Shaping a nanobody against a YozE SAM-like protein

The target was a YozE SAM-like domain-containing protein from Virgibacillus, and the sequence used may represent one domain of it. The site lay along a helical face that combined aromatic and aliphatic side chains with a patch of positive charge, flanked by an N-terminal loop.

Target sequence: MVIKNSATLSRDYFQSYFKLRMNTLGCSLDEARDQTYEKFFGENEERFGKATYVHFLEAYEEMSEEIDKR

Starting nanobody: QVQLQESGGGLVQAGSSLRLACAATGSLASIILAGWYRQAPGKQRGMVAIIFSDGNAFYADSVKGRFTISRDNAKNTVYLQMNSLKPEDTATYYCHAELLVRTARGNTDYDYWGQGTQVTVSS

Folding the sequences together gives this model.
């Protein structure tokens, strides 16, 4: 069964999702971003609406800036 | 590897409450989120509520303030408390869990679904 577009997912959702993927898999933020993109947006960036895709990008940017300051 | 069993569905009048439960068995390591989706006839399956393994919960706008998702880690069970039910909440409710597994060949996502439980809300 495939997740369907029925609700806007928030920036906080994607930040939590990236953290859990990174912690569980031992992967980098960029790897988590790429895996998440493929799963949710790979065939259609607007699958969950334009706002959800923007929230995904914002979550990545915020976390990426945090890592870059180190 | 994971089996999900829903319970708690039924027929109720508008304004009533129901509590759905989803019990997980099998290999439970690396479950990062679980939640509830619903599908009414002729509609797409949509997210209702998701709870992450760190305890953060997320809801569809249509159910915020009325539904509460929670997790009992000791029982490996996820609950959906549904208050102030409306006829528009009528649907088959499916439990979902996402498992991440690190293998020798790479990382793998597993998505598991229950068989569904019917919730019917009459006016």
């Amino acid at each position: 069964m495939v997740i369907k577009n029925s609700a806007t997912l928030s920036r906080d959702y994607f930040q939590s999702y990236f953290k859990l993927r990174m912690n569980t898999l031992g992967c980098s933020l960029d790897e988590a971003r790429d895996q998440t993109y493929e799963k949710f947006f790979g065939e259609n960036e607007e699958r969950f609406g334009k706002a959800t895709y923007v929230h995904f990008l914002e979550a990545y940017e915020e976390m990426s800036e945090e890592i870059d300051k180190r | 590897q994971v089996q999900l069993q829903e319970s708690g569905g039924g027929l109720v009048q508008a304004g009533s409450s129901l509590r759905l439960a989803c019990a997980a068995t099998g290999s439970l390591a690396s479950i990062i989120l679980a939640g509830w989706y619903r599908q009414a006839p002729g509609k797409q399956r949509g997210m209702v509520a998701i709870i992450f393994s760190d305890g953060n919960a997320f809801y569809a706008d249509s159910v915020k303030g009325r539904f509460t998702i929670s997790r009992d880690n000791a029982k490996n069970t996820v609950y959906l408390q549904m208050n102030s039910l409306k006829p528009e909440d009528t649907a088959t409710y499916y439990c979902h869990a996402e498992l991440l597994v690190r293998t020798a060949r790479g990382n793998t996502d597993y998505d598991y679904w229950g068989q569904g439980t019917q919730v019917t809300v009459s006016s």

Residues were numbered sequentially along each chain, without an antibody numbering scheme. All structures and effects on binding came from computation rather than measurement.

In the starting complex, the binder's CDR1 residues I32 and L33 and CDR2 residues I50, F52 and F58 covered the surface around target Y13, Y17 and L20. From CDR3, L100 lay against target R21, T24 and L25, while the acidic E98, D109 and D111 faced the positive patch formed by target R21 and K39. Each mutant was made from, and compared with, the best design so far, called the baseline.

The combination of S30T, S53G and R102F was expected to weaken binding. Binder R102 had only grazed target L25 and G26, whereas the phenylalanine settled against L25. Positions 30 and 53 made little contact either way. Elsewhere, binder I32 lost target T24 and binder F52 lost target L20, although other packing appeared. No single substitution could be blamed.

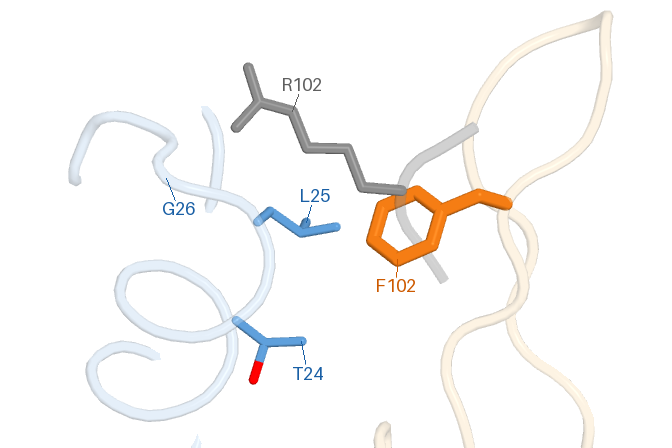
R102F beside target T24, L25 and G26, with the old side chain in gray, the new one in orange and target residues in blue. The close-ups each come from a single predicted structure, whose polar contacts are dashed; the discussion ignores those that don't recur across predictions.

Per the model, I50V, D109Y and D111W together probably impaired recognition of the target. Binder I50 had touched target Y13, D109 had formed salt bridges with target R21 and K39, and D111 had paired with the same lysine. The mutant could not be placed reliably, but replacing two carboxylates with bulky neutral rings plausibly spoiled the charge match.

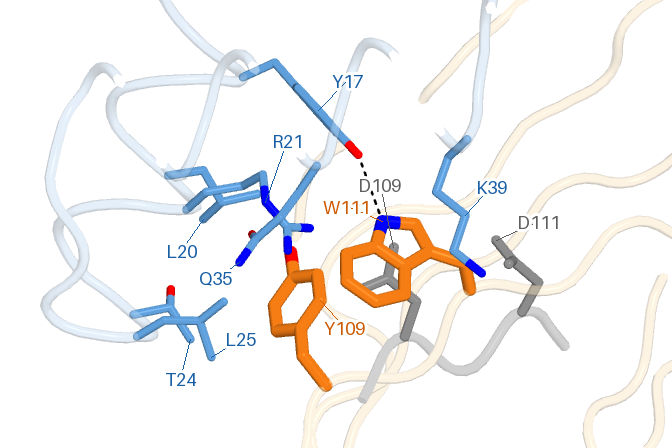
D109Y and D111W, shown with target residues including R21 and K39.

Carrying E98Y, D109W and D111E, the binder was predicted to bind the target less readily. It left the salt bridges at target R21 and K39 for a different pose, in which both new rings met target L57 and binder E111 paired with target K50. Losing two acids may have released CDR3 from its original site, and the new contacts apparently did not compensate.

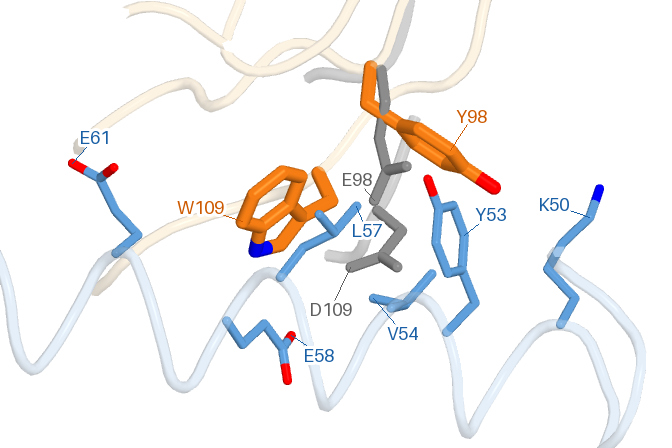
E98Y and D109W near target Y53, V54, L57, E58 and E61, with the old binder laid onto the new pose.

The F52L, F58V and R102L variant showed reduced predicted binding. Binder L52 kept target Y13, S16 and L20 but no longer reached Y17. Binder V58 held target Y13 while trading D12 and S16 for L9, and binder L102 merely brushed target T24. Shrinking two neighboring rings at once may have left the helix less well covered.

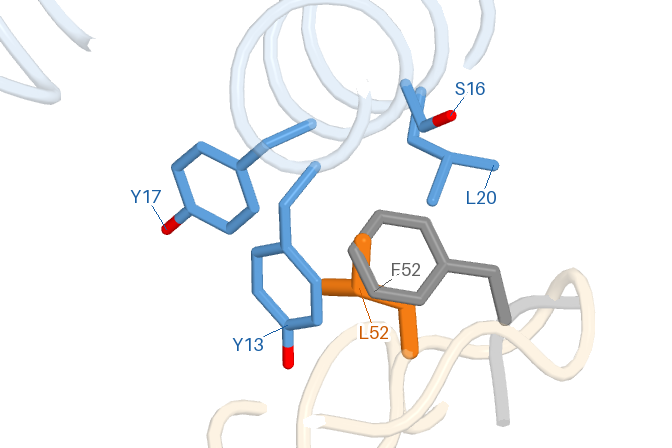
F52L beside target Y13, S16, Y17 and L20.

The computed outcome of T108Y for engagement of the target was an improvement, and this mutant became the baseline. Neither threonine nor tyrosine made a lasting target contact. Binder D109 gained packing against target K39, while framework residues Y37 and R45 lost target I3 and M1, respectively. The tyrosine may have influenced the shape of CDR3, but the contacts did not clearly explain the gain.

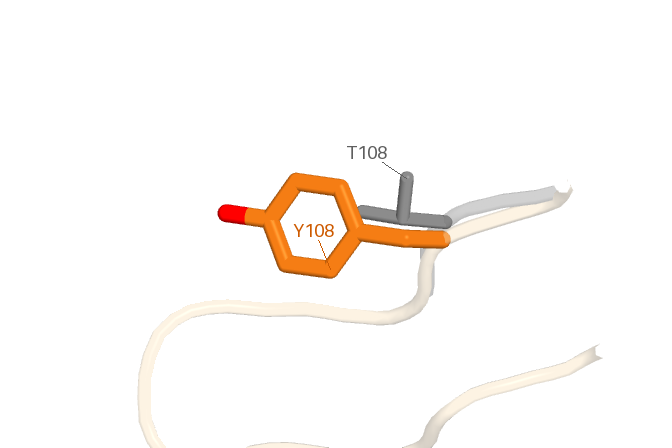
T108Y, with no target residue close enough to be drawn.

Together, R102S, D109E and D111E were expected to weaken binding. In the new baseline, binder R102 donated a hydrogen bond to the backbone of target L25, and serine kept only the packing there. Both glutamates preserved the salt bridges, though E109 no longer packed against target K39, and binder I32 lost target Y17. Retaining the acidic charges was therefore not enough, perhaps because side-chain length or the backbone bond also mattered.

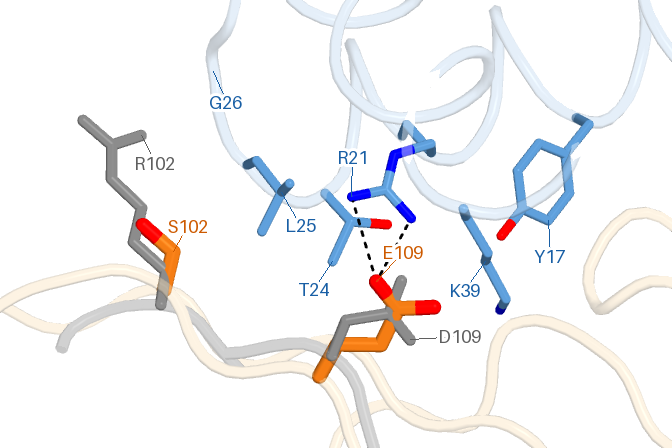
D109E and R102S, shown with target residues including R21, L25 and K39.

According to the model, F52L, S53V and F58K probably impaired recognition severely. The two binder phenylalanines had covered the target helix from D12 to L20, with binder S53 at the margin. No dependable pose emerged. One possible cost was placing a charged lysine where a ring had rested on target Y13.

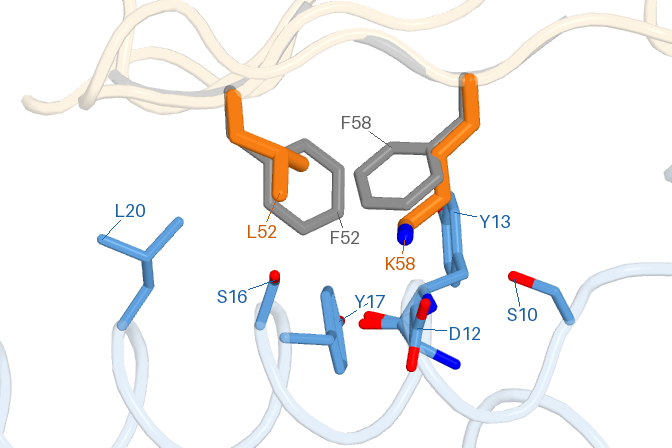
F52L and F58K near target D12, Y13, S16, Y17 and L20, with the mutant laid onto the earlier design's pose.

With E98H, N107W and D111E, the binder was predicted to bind far less readily. Binder E98 had hydrogen-bonded to target Y17 and bridged to R21 and K39, a role that a mostly neutral histidine would struggle to fill. Tryptophan also added bulk where binder N107 had met target L25, and D111E lengthened a partner of target K39. These explanations remained tentative because the mutant's position was uncertain.

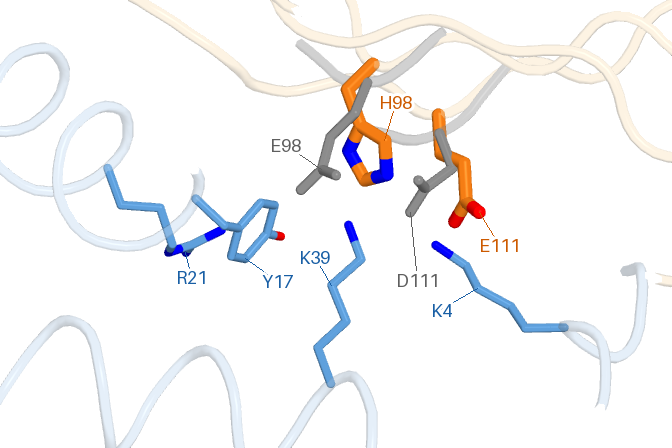
E98H and D111E near target K4, Y17, R21 and K39, with the mutant laid onto the earlier design's pose.

The L100V, R102Y and D109N variant showed greatly reduced binding in the model. It shortened the leucine lying against target R21, T24 and L25, removed the arginine bonded to the backbone of that L25, and neutralized an acid facing target R21 and K39. No reliable complex was obtained, possibly because packing, hydrogen bonding and charge pairing suffered together.

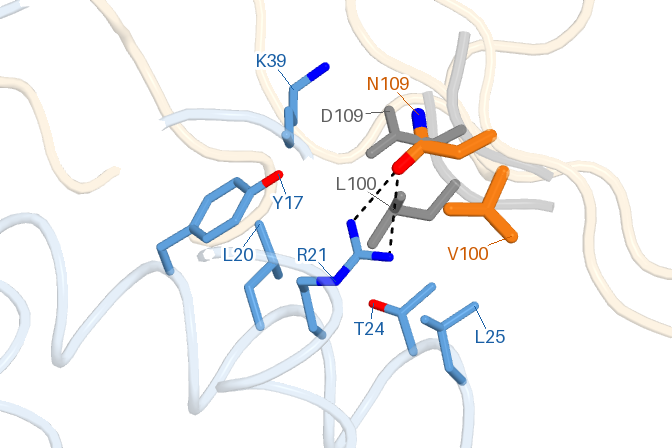
L100V and D109N, shown with target residues including R21, T24, L25 and K39.

The predicted outcome of F58D, N107L and D109R was a large loss of engagement. The mutant had no convincing placement, but the old contacts suggested two electrostatic conflicts. Binder R109 would face the positive target R21 and K39, and binder D58 would sit near the negative target D12. Leucine at binder position 107, beside target L25, was a less obvious mismatch.

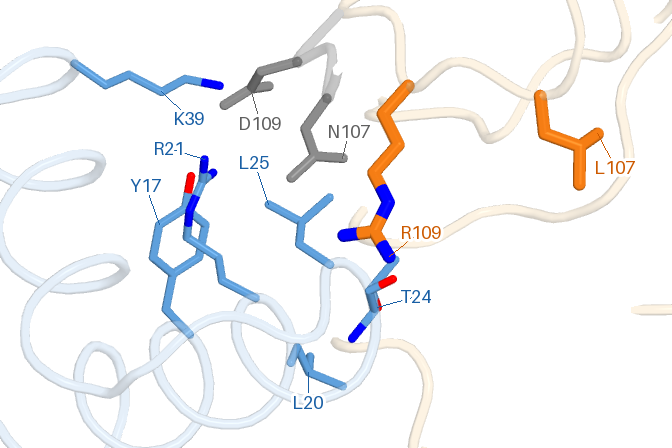
D109R and N107L near target R21, L25 and K39, with the mutant laid onto the earlier design's pose.

The set F52L, F58N and N107S was expected to leave binding about as it was, and the baseline was retained. Binder L52 kept all of the phenylalanine's partners, S107 still met target L25, and N58 lay against target L9 and Y13. The hydrogen bond to target S16 passed from binder N56 to D54. CDR1 lost some packing while binder E98 gained some on target K39, so gains and losses may have cancelled.

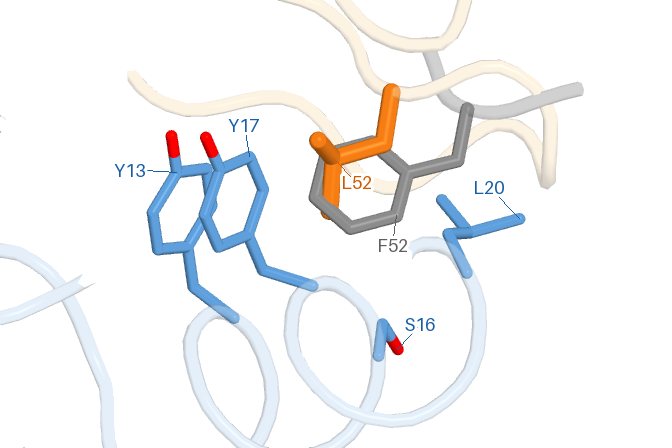
F52L with target Y13, S16, Y17 and L20.

Per the model, F58N alone probably impaired recognition. The asparagine retained target Y13 and formed a hydrogen bond to target S10, but gave up packing on D12 and S16. A broad ring seemed to serve this position better than a small polar group. The result also suggested that F52L, N107S or both had offset this cost in the preceding mutant.

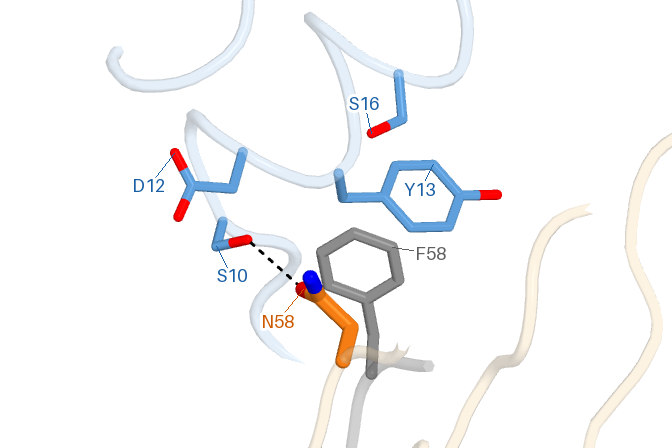
F58N beside target S10, D12, Y13 and S16.

Bearing F52W, F58L and L100M, the binder was predicted to bind much less readily. Binder W52 kept the same partners and M100 added target Y17, but L58 touched only target Y13. Binder N56 lost its hydrogen bond to target S16, and binder I32 and D109 lost packing on target Y17 and K39, respectively. The larger ring or longer methionine may have displaced its neighbors, although the contacts hardly accounted for so large a loss.

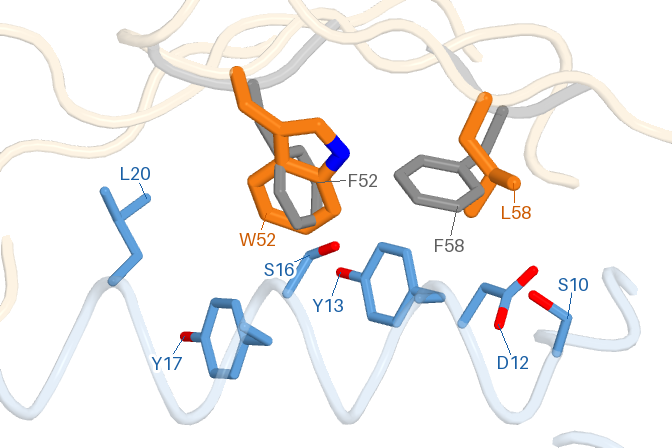
F52W and F58L, shown with target residues including Y13, S16, Y17 and L20.

The L100A, D109K and D111N variant showed sharply reduced predicted binding. Alanine removed most of the side chain that had met target R21, T24 and L25, while the other substitutions reversed one charge and erased another opposite target K39. No trustworthy pose was found, consistent with CDR3 needing both nonpolar bulk and negative charge.

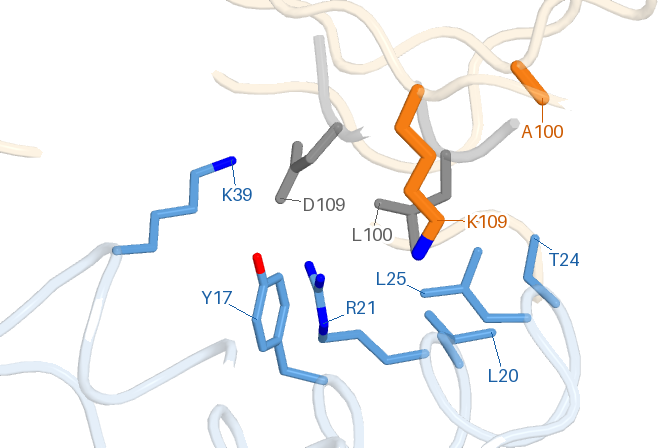
D109K and L100A near target R21, T24, L25 and K39, with the mutant laid onto the earlier design's pose.

The computed outcome of I32V was essentially no change in engagement, and it was not carried forward. The baseline isoleucine touched target Y17 and T24, whereas valine touched L20. This position apparently tolerated a slightly smaller branched side chain, which found another nonpolar partner nearby.

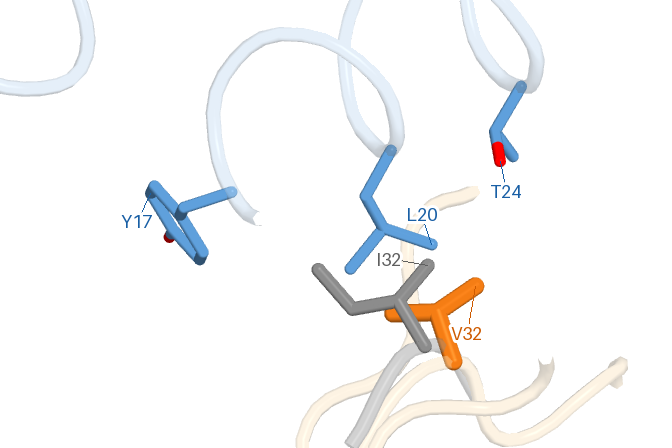
I32V beside target Y17, L20 and T24.

L33I was expected to weaken binding. Isoleucine still met target Y17, as leucine had, but the adjacent binder I32 lost both target Y17 and T24. Moving the side-chain branch closer to the backbone may have shifted CDR1, so that a conservative substitution exacted its cost next door.

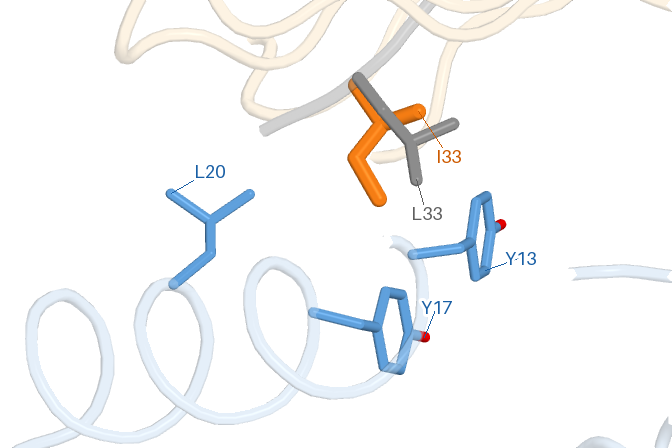
L33I beside target Y13, Y17 and L20.

In the model, L33F, S53Y and R102L probably impaired recognition greatly. The binder adopted another pose, with residue 33 moving from target Y17 to K39 and F40, and residue 53 from the edge of target L20 to Y13. Binder L102 made no lasting contact where arginine had held target L25. The added rings may have been too bulky for the original arrangement.

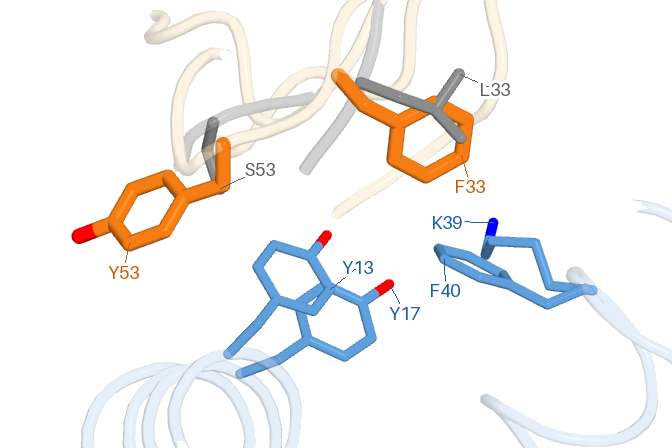
L33F and S53Y near target Y13, Y17, K39 and F40, with the old binder laid onto the new pose.

With S30G, F52L and N107S, the binder was predicted to bind more readily, and this mutant became the baseline. Binder residue 30 still made no steady contact, and S107 kept target L25. Binder L52 gave up target Y17 but retained Y13, S16 and L20. Target S16 lost its packing with binder F58 and gained a hydrogen bond from binder D54, while keeping the one from N56. The smaller leucine may have let CDR2 settle differently, but none of the three substitutions was tested alone.

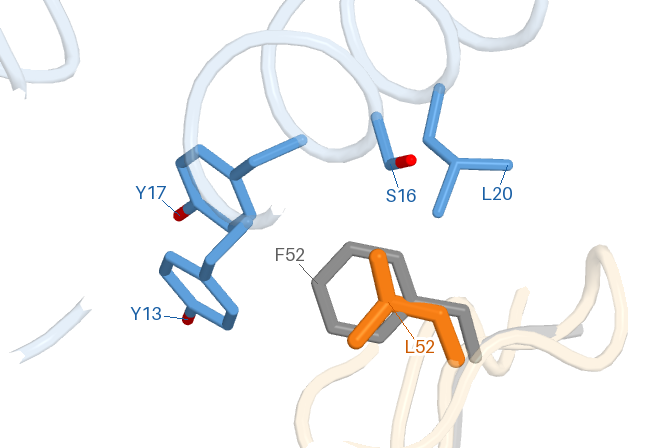
F52L among target Y13, S16, Y17 and L20.

The best design overall thus carried S30G, F52L, N107S and T108Y. Its predicted binding was far better than that of the starting nanobody, and its interface was modelled with moderate confidence.

Final nanobody: QVQLQESGGGLVQAGSSLRLACAATGSLAGIILAGWYRQAPGKQRGMVAIILSDGNAFYADSVKGRFTISRDNAKNTVYLQMNSLKPEDTATYYCHAELLVRTARGSYDYDYWGQGTQVTVSS

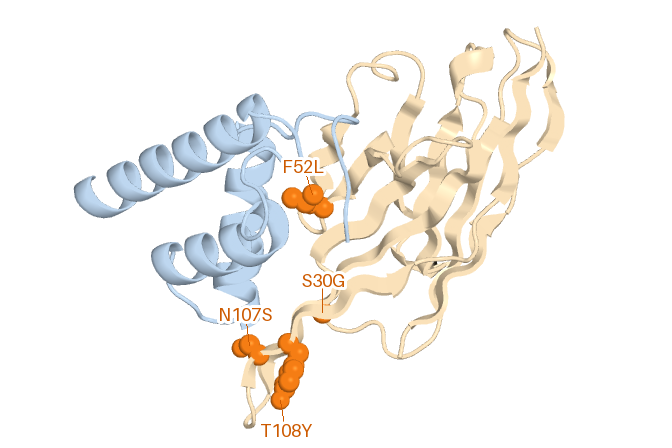
The whole final complex, with the target in pale blue, the binder in pale orange and the side chains that differ from the start as orange spheres.

For this target, the predictions favored an acidic CDR3, with binder E98, D109 and D111 facing target R21 and K39. Beside them, they favored leucine at binder position 100, arginine at 102 to reach the backbone of target L25, and a small polar residue at 107. These preferences were inferred from combined substitutions, whereas tyrosine at 108 helped on its own despite making no steady contact.

Along target Y13, S16, Y17 and L20, the predictions favored isoleucine or valine at binder position 32, leucine at 33, leucine or phenylalanine at 52 and phenylalanine at 58, with binder D54 and N56 hydrogen-bonding to target S16. They disfavored designs that neutralized or reversed the CDR3 acids, shortened binder L100, put a charge or a smaller side chain at 58, or crowded larger rings into positions 33, 52 and 53.